# Designing a minibinder around a target's tryptophan

A tryptophan sits on one of this target's helices, beside a phenylalanine and just past a short polar loop. The target is a DNA polymerase beta-like N-terminal domain-containing protein from Chloroflexota, and the binder is an 82-residue miniprotein. All structures and binding outcomes here are computed, not measured.

Target: MSNEEISSIFRELADLLIQKKENWFKIRSYRKVADEIDKLPVDLSVLSNENRLREIPGVGDAIEKKIKEILTTGKLQLIERLKSEIEEELIEKPR

Starting binder: QAAFGALSPRERARLRRRARRLLRRFQRARRERRSDAEFEAIYEEAFALFSRFPDDIYREFESELRRLGRFIQRRGLVRDYQ

The two are predicted to dock like this:
């Protein structure tokens, strides 16, 4: 999985969280991480295998876990949950 | 256009004043126990203002912005997704 694919997942997460009016700090941190991933000279999988994900600016414990989930599963379950909630809100929206 | 990753000292001072004014509005609204609608408006204004700030200016206010975010979250006005 390319760094560009992973960074776009974090940008998608940020966009979904904006729709859900999530804590703005978390939204900004996901965008920053996407920007930092795009700057990396090596693949994220290499840094993960070397236990060096925390060297990336903006990557703490929660974001490290998300990167590892994406690398192992190809997706992020939080995105699927947010999409499901947004879909449910559209069905329940009053006229 | 490329020079606009950096701000002049005057522009930086203006952004800091706007940030402080908004954060004072938040503290006043909290002391006066204002409505959820007012806190939502303050949060929306904070988002619009700080989403365009350079990272170095943002970091100067990060602790106060974190407190604002936690306050809004505890009132149920924003979600907390893990």
């Amino acid at each position: 999985m390319s760094n560009e694919e992973i960074s776009s997942i974090f940008r998608e997460l940020a966009d979904l969280l904006i729709q859900k009016k999530e804590n703005w700090f978390k939204i900004r941190s996901y965008r920053k991480v996407a920007d930092e991933i795009d700057k990396l000279p090596v693949d994220l999988s290499v840094l993960s295998n070397e236990n060096r994900l925390r060297e990336i600016p903006g990557v703490g414990d929660a974001i490290e876990k998300k990167i590892k989930e994406i690398l192992t599963t190809g997706k992020l379950q939080l995105i699927e949950r947010l999409k499901s909630e947004i879909e449910e809100e559209l069905i329940e929206k009053p006229r | 256009q490329a020079a606009f990753g950096a701000l002049s000292p005057r522009e930086r001072a203006r952004l800091r004043r706007r940030a402080r004014r908004l954060l004072r509005r938040f503290q006043r609204a909290r002391r006066e126990r204002r409505s959820d609608a007012e806190f939502e408006a303050i949060y929306e204004e904070a988002f619009a203002l700080f989403s365009r700030f350079p990272d170095d200016i943002y970091r100067e206010f990060e602790s106060e912005l974190r407190r604002l975010g936690r306050f809004i979250q505890r009132r149920g006005l924003v979600r907390d997704y893990q």

That tryptophan is the target's W24, and the binder starts with Y43, F47, F50 and S51 against it. Each round applies substitutions to the best design so far. Position numbers refer to the binder, and target residues are marked as such.

## Round 1

Are F to Y at position 47, S to E at 51 and Q to F at 73 predicted to improve the design?

Result: No, a step backward. F47 and S51, on the second helix, rest against target W24, while Q73 only grazes the site. The variant cannot be placed reliably, so its new contacts are unknown.

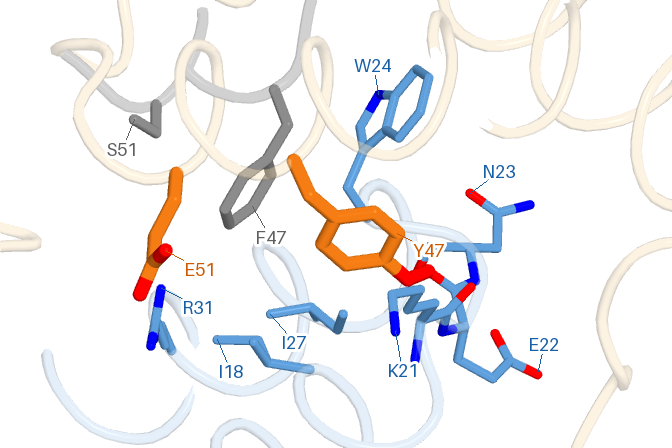
F to Y at 47 and S to E at 51 near target I18 and W24, with old side chains gray, new ones orange and target residues blue. In every panel, a dashed line is a polar contact in that particular model; the discussion ignores those that don't recur across predictions.

## Round 2

Would predicted binding be better or worse after F to M at position 47 and S to F at 51?

Result: Worse, with no dependable placement. F47 loses the ring that meets target I18 and W24, and a bulky residue at 51 may crowd the tryptophan.

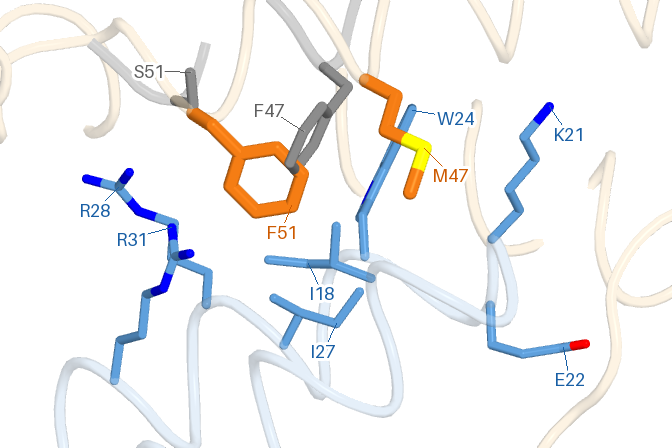
F to M at 47 and S to F at 51 near target I18, W24 and I27.

## Round 3

Are E to A at position 44, F to L at 53 and E to P at 62 neutral for predicted binding?

Result: No, detrimental, and the complex is uncertain. Alanine cannot keep E44's salt bridge to target K21, and proline may disrupt the third helix.

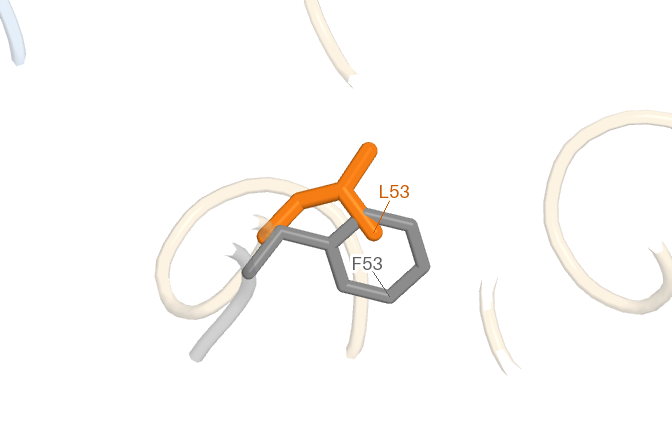
F to L at 53, overlaid on the earlier complex, with no target residue close enough to draw.

## Round 4

Do P to S at position 54 and D to E at 55 give a predicted improvement?

Result: No, a setback, with no clear binding arrangement. D55, on the third helix, forms a salt bridge with target R28. Glutamate keeps the charge but may reach too far, or losing the proline may loosen the preceding loop.

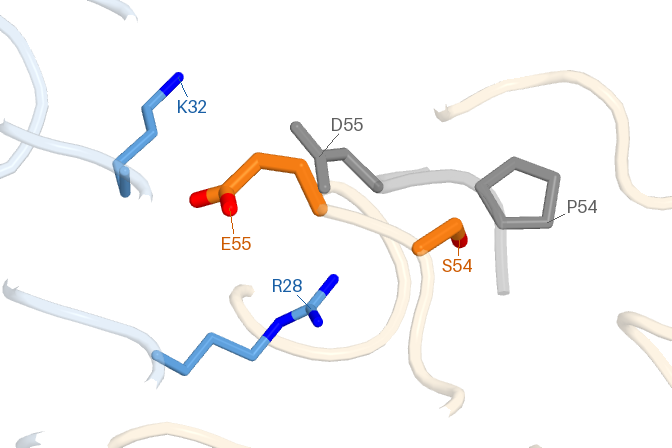
P to S at 54 and D to E at 55 near target R28 and K32.

## Round 5

Should binding be better or worse after A to R at position 2 and F to N at 47?

Result: Better, in the prediction, and both carry forward. Position 2 makes no lasting contact. Where F47 leaned on target I18 and W24, N47 hydrogen-bonds to the backbone of target K21, N23 and W24. A small amide plausibly suits this exposed backbone better than a ring. Binder Y58 also gains a hydrogen bond to target W24, while R79 and Y81 lose hydrogen bonds.

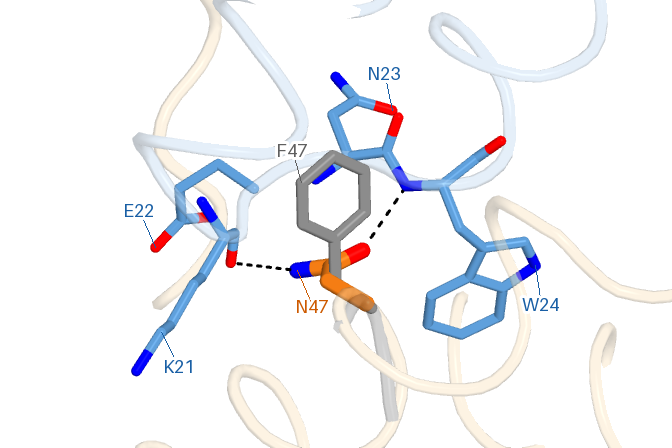
F to N at 47 beside target K21 to W24, with the old binder overlaid on the new complex.

## Round 6

Are A to E at position 41, N to F at 47 and S to A at 51 expected to be neutral?

Result: No, strongly detrimental, with no reliable placement. Phenylalanine cannot make N47's hydrogen bonds to the target backbone. That is a likely cause, though it is not tested alone.

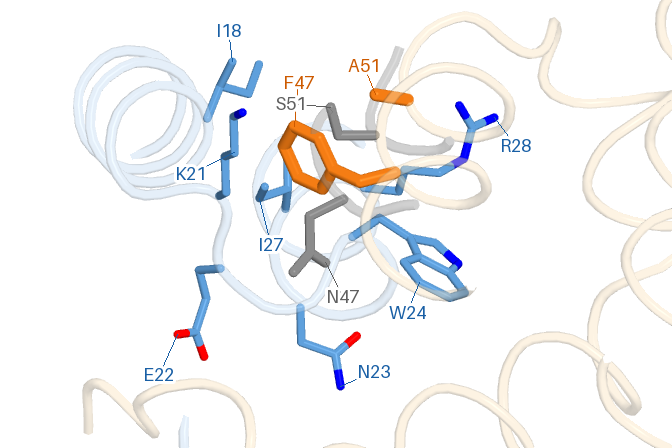
N to F at 47 and S to A at 51 near target N23, W24 and I27.

## Round 7

Are Q to W at position 1 and Y to W at 58 a predicted improvement?

Result: No, a large step backward, and the complex is unresolved. Q1 has no regular contact, but Y58 lies against target W24 and R28 and hydrogen-bonds to the former. A larger ring without the hydroxyl may fit poorly there.

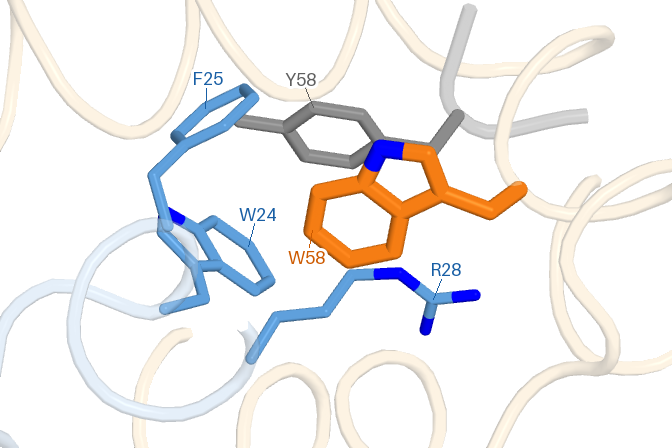
Y to W at 58 near target W24, F25 and R28.

## Round 8

Is modelled binding better or worse after N to D at position 47 and Y to L at 81?

Result: Much worse, with no trustworthy arrangement. Aspartate has asparagine's shape but cannot donate hydrogen bonds to backbone carbonyls. The binder's tail also loses the ring that touches target L17, K20, E22 and L82.

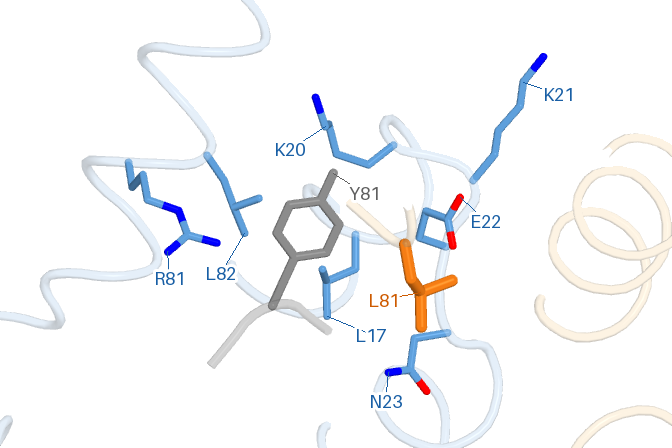
Y to L at 81 near target L17, K20 and R81, overlaid on the earlier complex.

## Round 9

Are E to S at position 44, P to T at 54 and L to G at 65 neutral in the prediction?

Result: No, very harmful, and the binder's placement is uncertain. E44 touches target K21, and L65 touches target W24. Glycine removes that hydrophobic side chain and may also weaken the third helix.

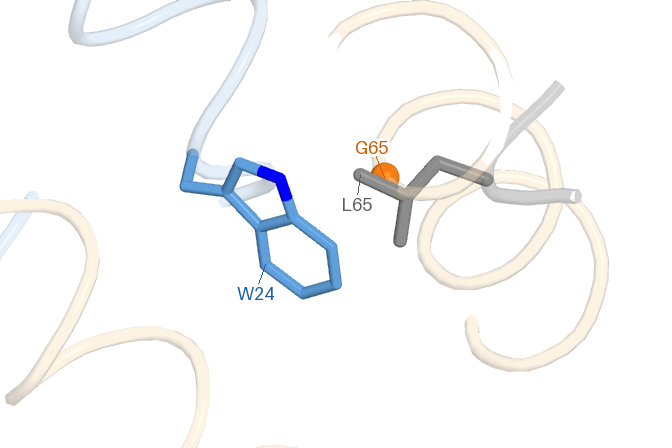
L to G at 65 beside target W24.

## Round 10

Are G to Y at position 69 and Y to D at 81 expected to improve binding?

Result: Yes, greatly, and both carry forward. G69, on the third helix, hardly reaches the target, whereas Y69 lies against target N23, W24 and F25 and hydrogen-bonds to N23, apparently filling unused space. In the tail, D81 trades tyrosine's contacts for a salt bridge with target R81, and binder R79 gains one with target E85. N47 loses its hydrogen bond to target K21. Either substitution, or both, could drive the gain.

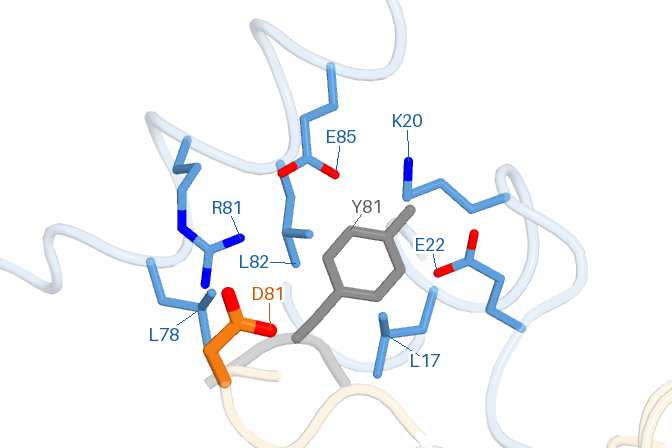
Y to D at 81 near target K20, R81 and E85.

## Round 11

Would predicted binding be better or worse after N to E at position 47 and F to H at 50?

Result: Far worse, with no settled complex. Glutamate, like aspartate, lacks N47's hydrogen-bond donor. Histidine offers target W24 a smaller, more polar partner than F50.

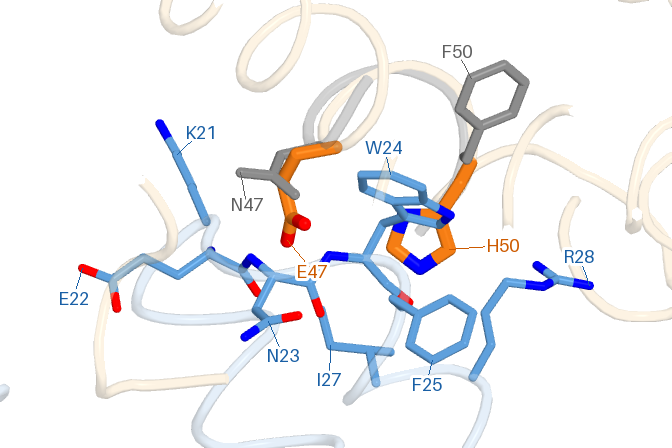
N to E at 47 and F to H at 50 near target N23, W24 and R28, overlaid on the earlier complex.

## Round 12

Are S to G at position 35 and F to M at 53 neutral for predicted binding?

Result: Yes, about neutral, and neither is kept. Both lie in loops. Position 35 stays off the interface, and 53 hydrogen-bonds to target R28 through its backbone, which methionine preserves.

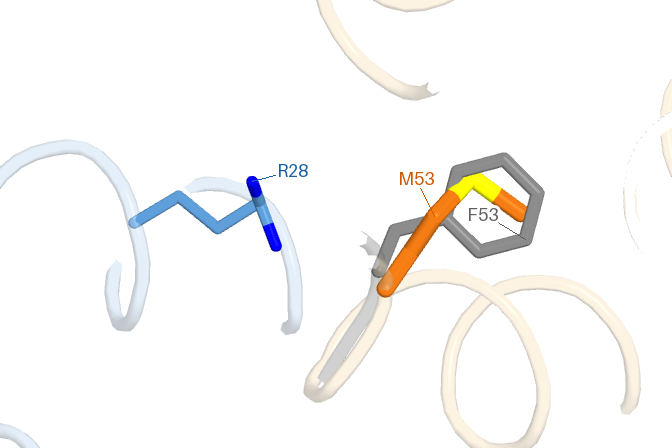
F to M at 53 beside target R28.

## Round 13

Do A to Y at position 3, S to A at 51 and F to M at 53 bring a predicted improvement?

Result: Yes, and all three carry forward. Y3 makes no persistent contact, and M53 keeps the backbone bond to target R28. A51 still touches target W24 and adds its own backbone hydrogen bond to R28. Helix-friendly alanine is a plausible contributor, but it is not isolated.

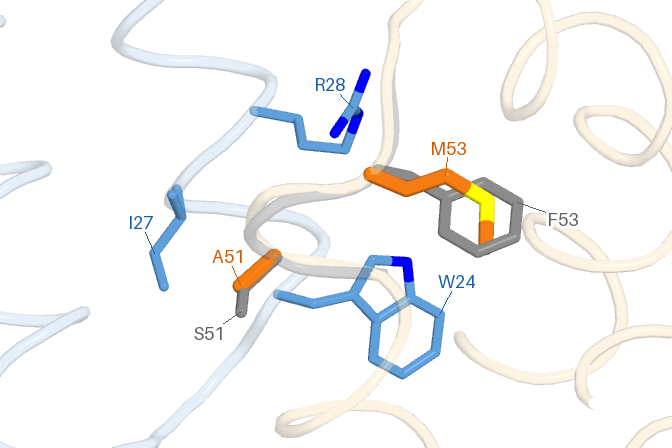
S to A at 51 and F to M at 53 near target W24, I27 and R28.

## Round 14

Is computed binding better or worse after V to K at position 78 and R to W at 79?

Result: Much worse. Position 78, in the tail, only brushes the target either way. R79 forms salt bridges with target E22 and E85, while W79 holds no contact. Those bridges seem to outweigh arginine's closeness to the positive target residues K20 and R81.

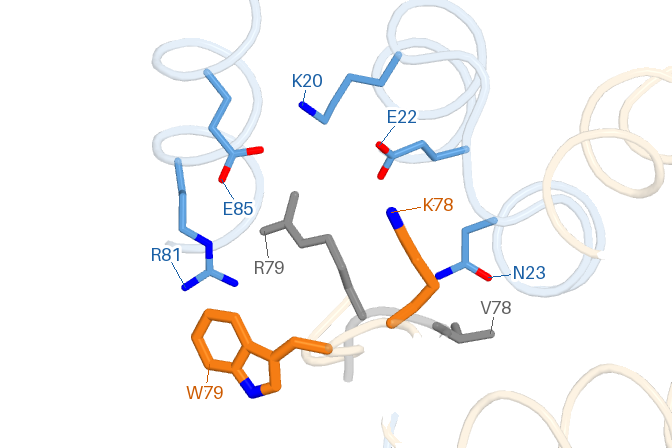
V to K at 78 and R to W at 79 near target E22, R81 and E85.

## Round 15

Are R to K at position 66 and Y to G at 69 expected to be neutral?

Result: No, severely detrimental. K66 loses the arginine's contact with target F25. G69 gives up tyrosine's hydrogen bond to target N23 and most of its packing. This supports a role for Y69, although the lysine may share the blame.

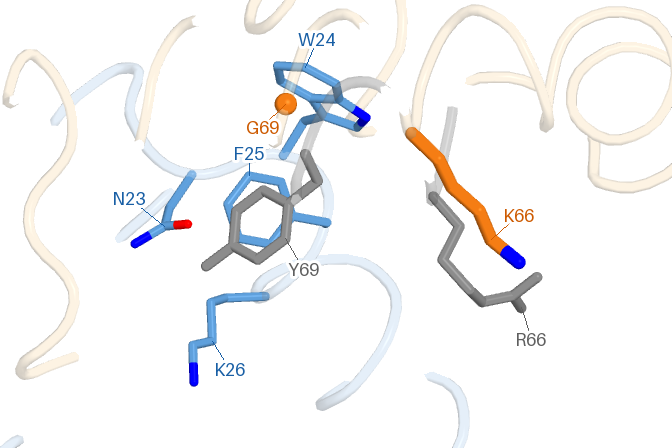
R to K at 66 and Y to G at 69 near target N23, W24 and F25.

## Round 16

Are F to I at position 50, M to Q at 53 and D to E at 55 a predicted improvement?

Result: No, a major setback, with no credible placement. Isoleucine removes a flat ring from beside target W24, and the acid pairing with target R28 is lengthened again. Their effects cannot be separated.

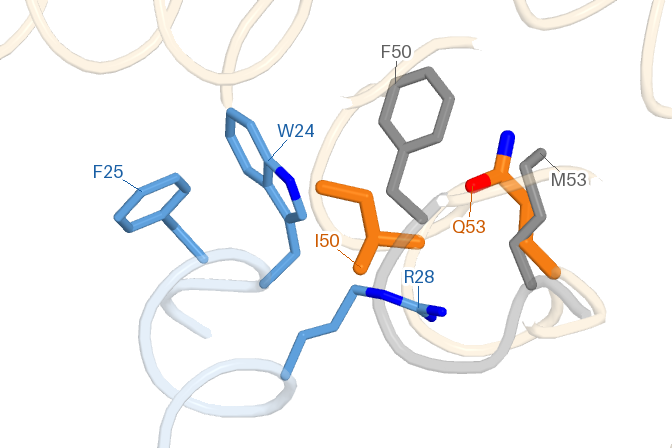
F to I at 50 and M to Q at 53 near target W24 and R28, overlaid on the earlier complex.

## Round 17

Should binding be better or worse after A to N at position 6 and R to G at 52?

Result: Worse, as modelled. Position 6 stays clear of the target. R52, in the loop after the second helix, rests on target I18, while glycine merely grazes target R28.

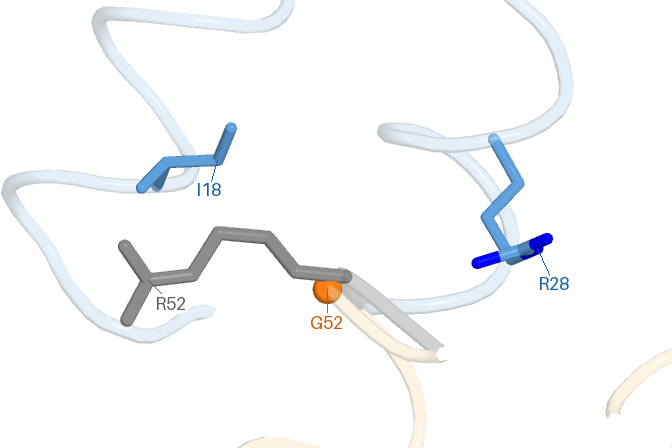
R to G at 52 near target I18 and R28.

## Round 18

Are R to G at position 52 and I to V at 57 neutral for predicted binding?

Result: No, detrimental. Position 57 has no stable target contact, and the contact with target I18 disappears again. Two losses sharing G52 suggest that arginine's long side chain matters, or that glycine makes the loop too flexible.

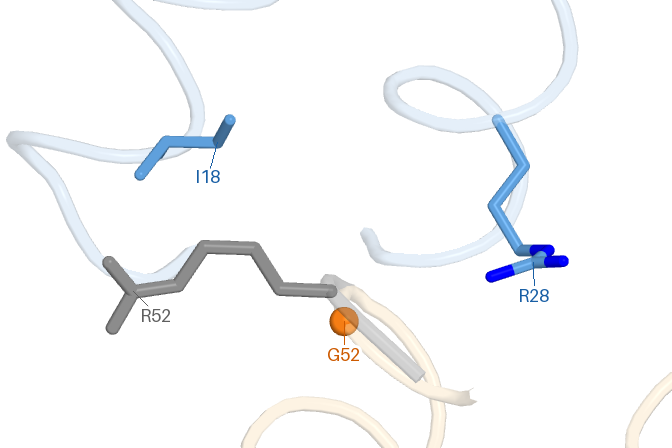
R to G at 52 with target I18 and R28.

## What this target wants

The best design comes from round 13. It is predicted to bind far better than the start, with a confidently modelled interface, and carries the substitutions R2, Y3, N47, A51, M53, Y69 and D81.

Final binder: QRYFGALSPRERARLRRRARRLLRRFQRARRERRSDAEFEAIYEEANALFARMPDDIYREFESELRRLYRFIQRRGLVRDDQ

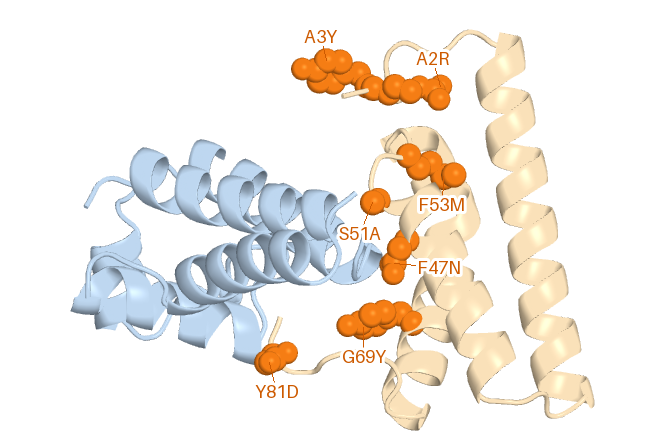
The final complex, with the target pale blue, the binder pale orange and changed side chains as orange spheres.

The predictions favor enclosing target W24 with aromatic Y43, F50, Y58 and Y69, aliphatic L65 and L68, and small A46 and A51. At position 47 they favor asparagine, which hydrogen-bonds to the target backbone.

Around that core, they favor D55 and the backbone at 50, 51 and 53 for target R28, and long side chains at 52 and 66 for target I18 and F25. In the tail, R79 pairs with target E22 and E85, and D81 with target R81.

Because substitutions came in groups, the warnings are inferences. The predictions disfavor acids or hydrophobic residues at 47, larger side chains at 51, glutamate at 55, glycine at 52, 65 or 69, and replacing F50, Y58 or R79.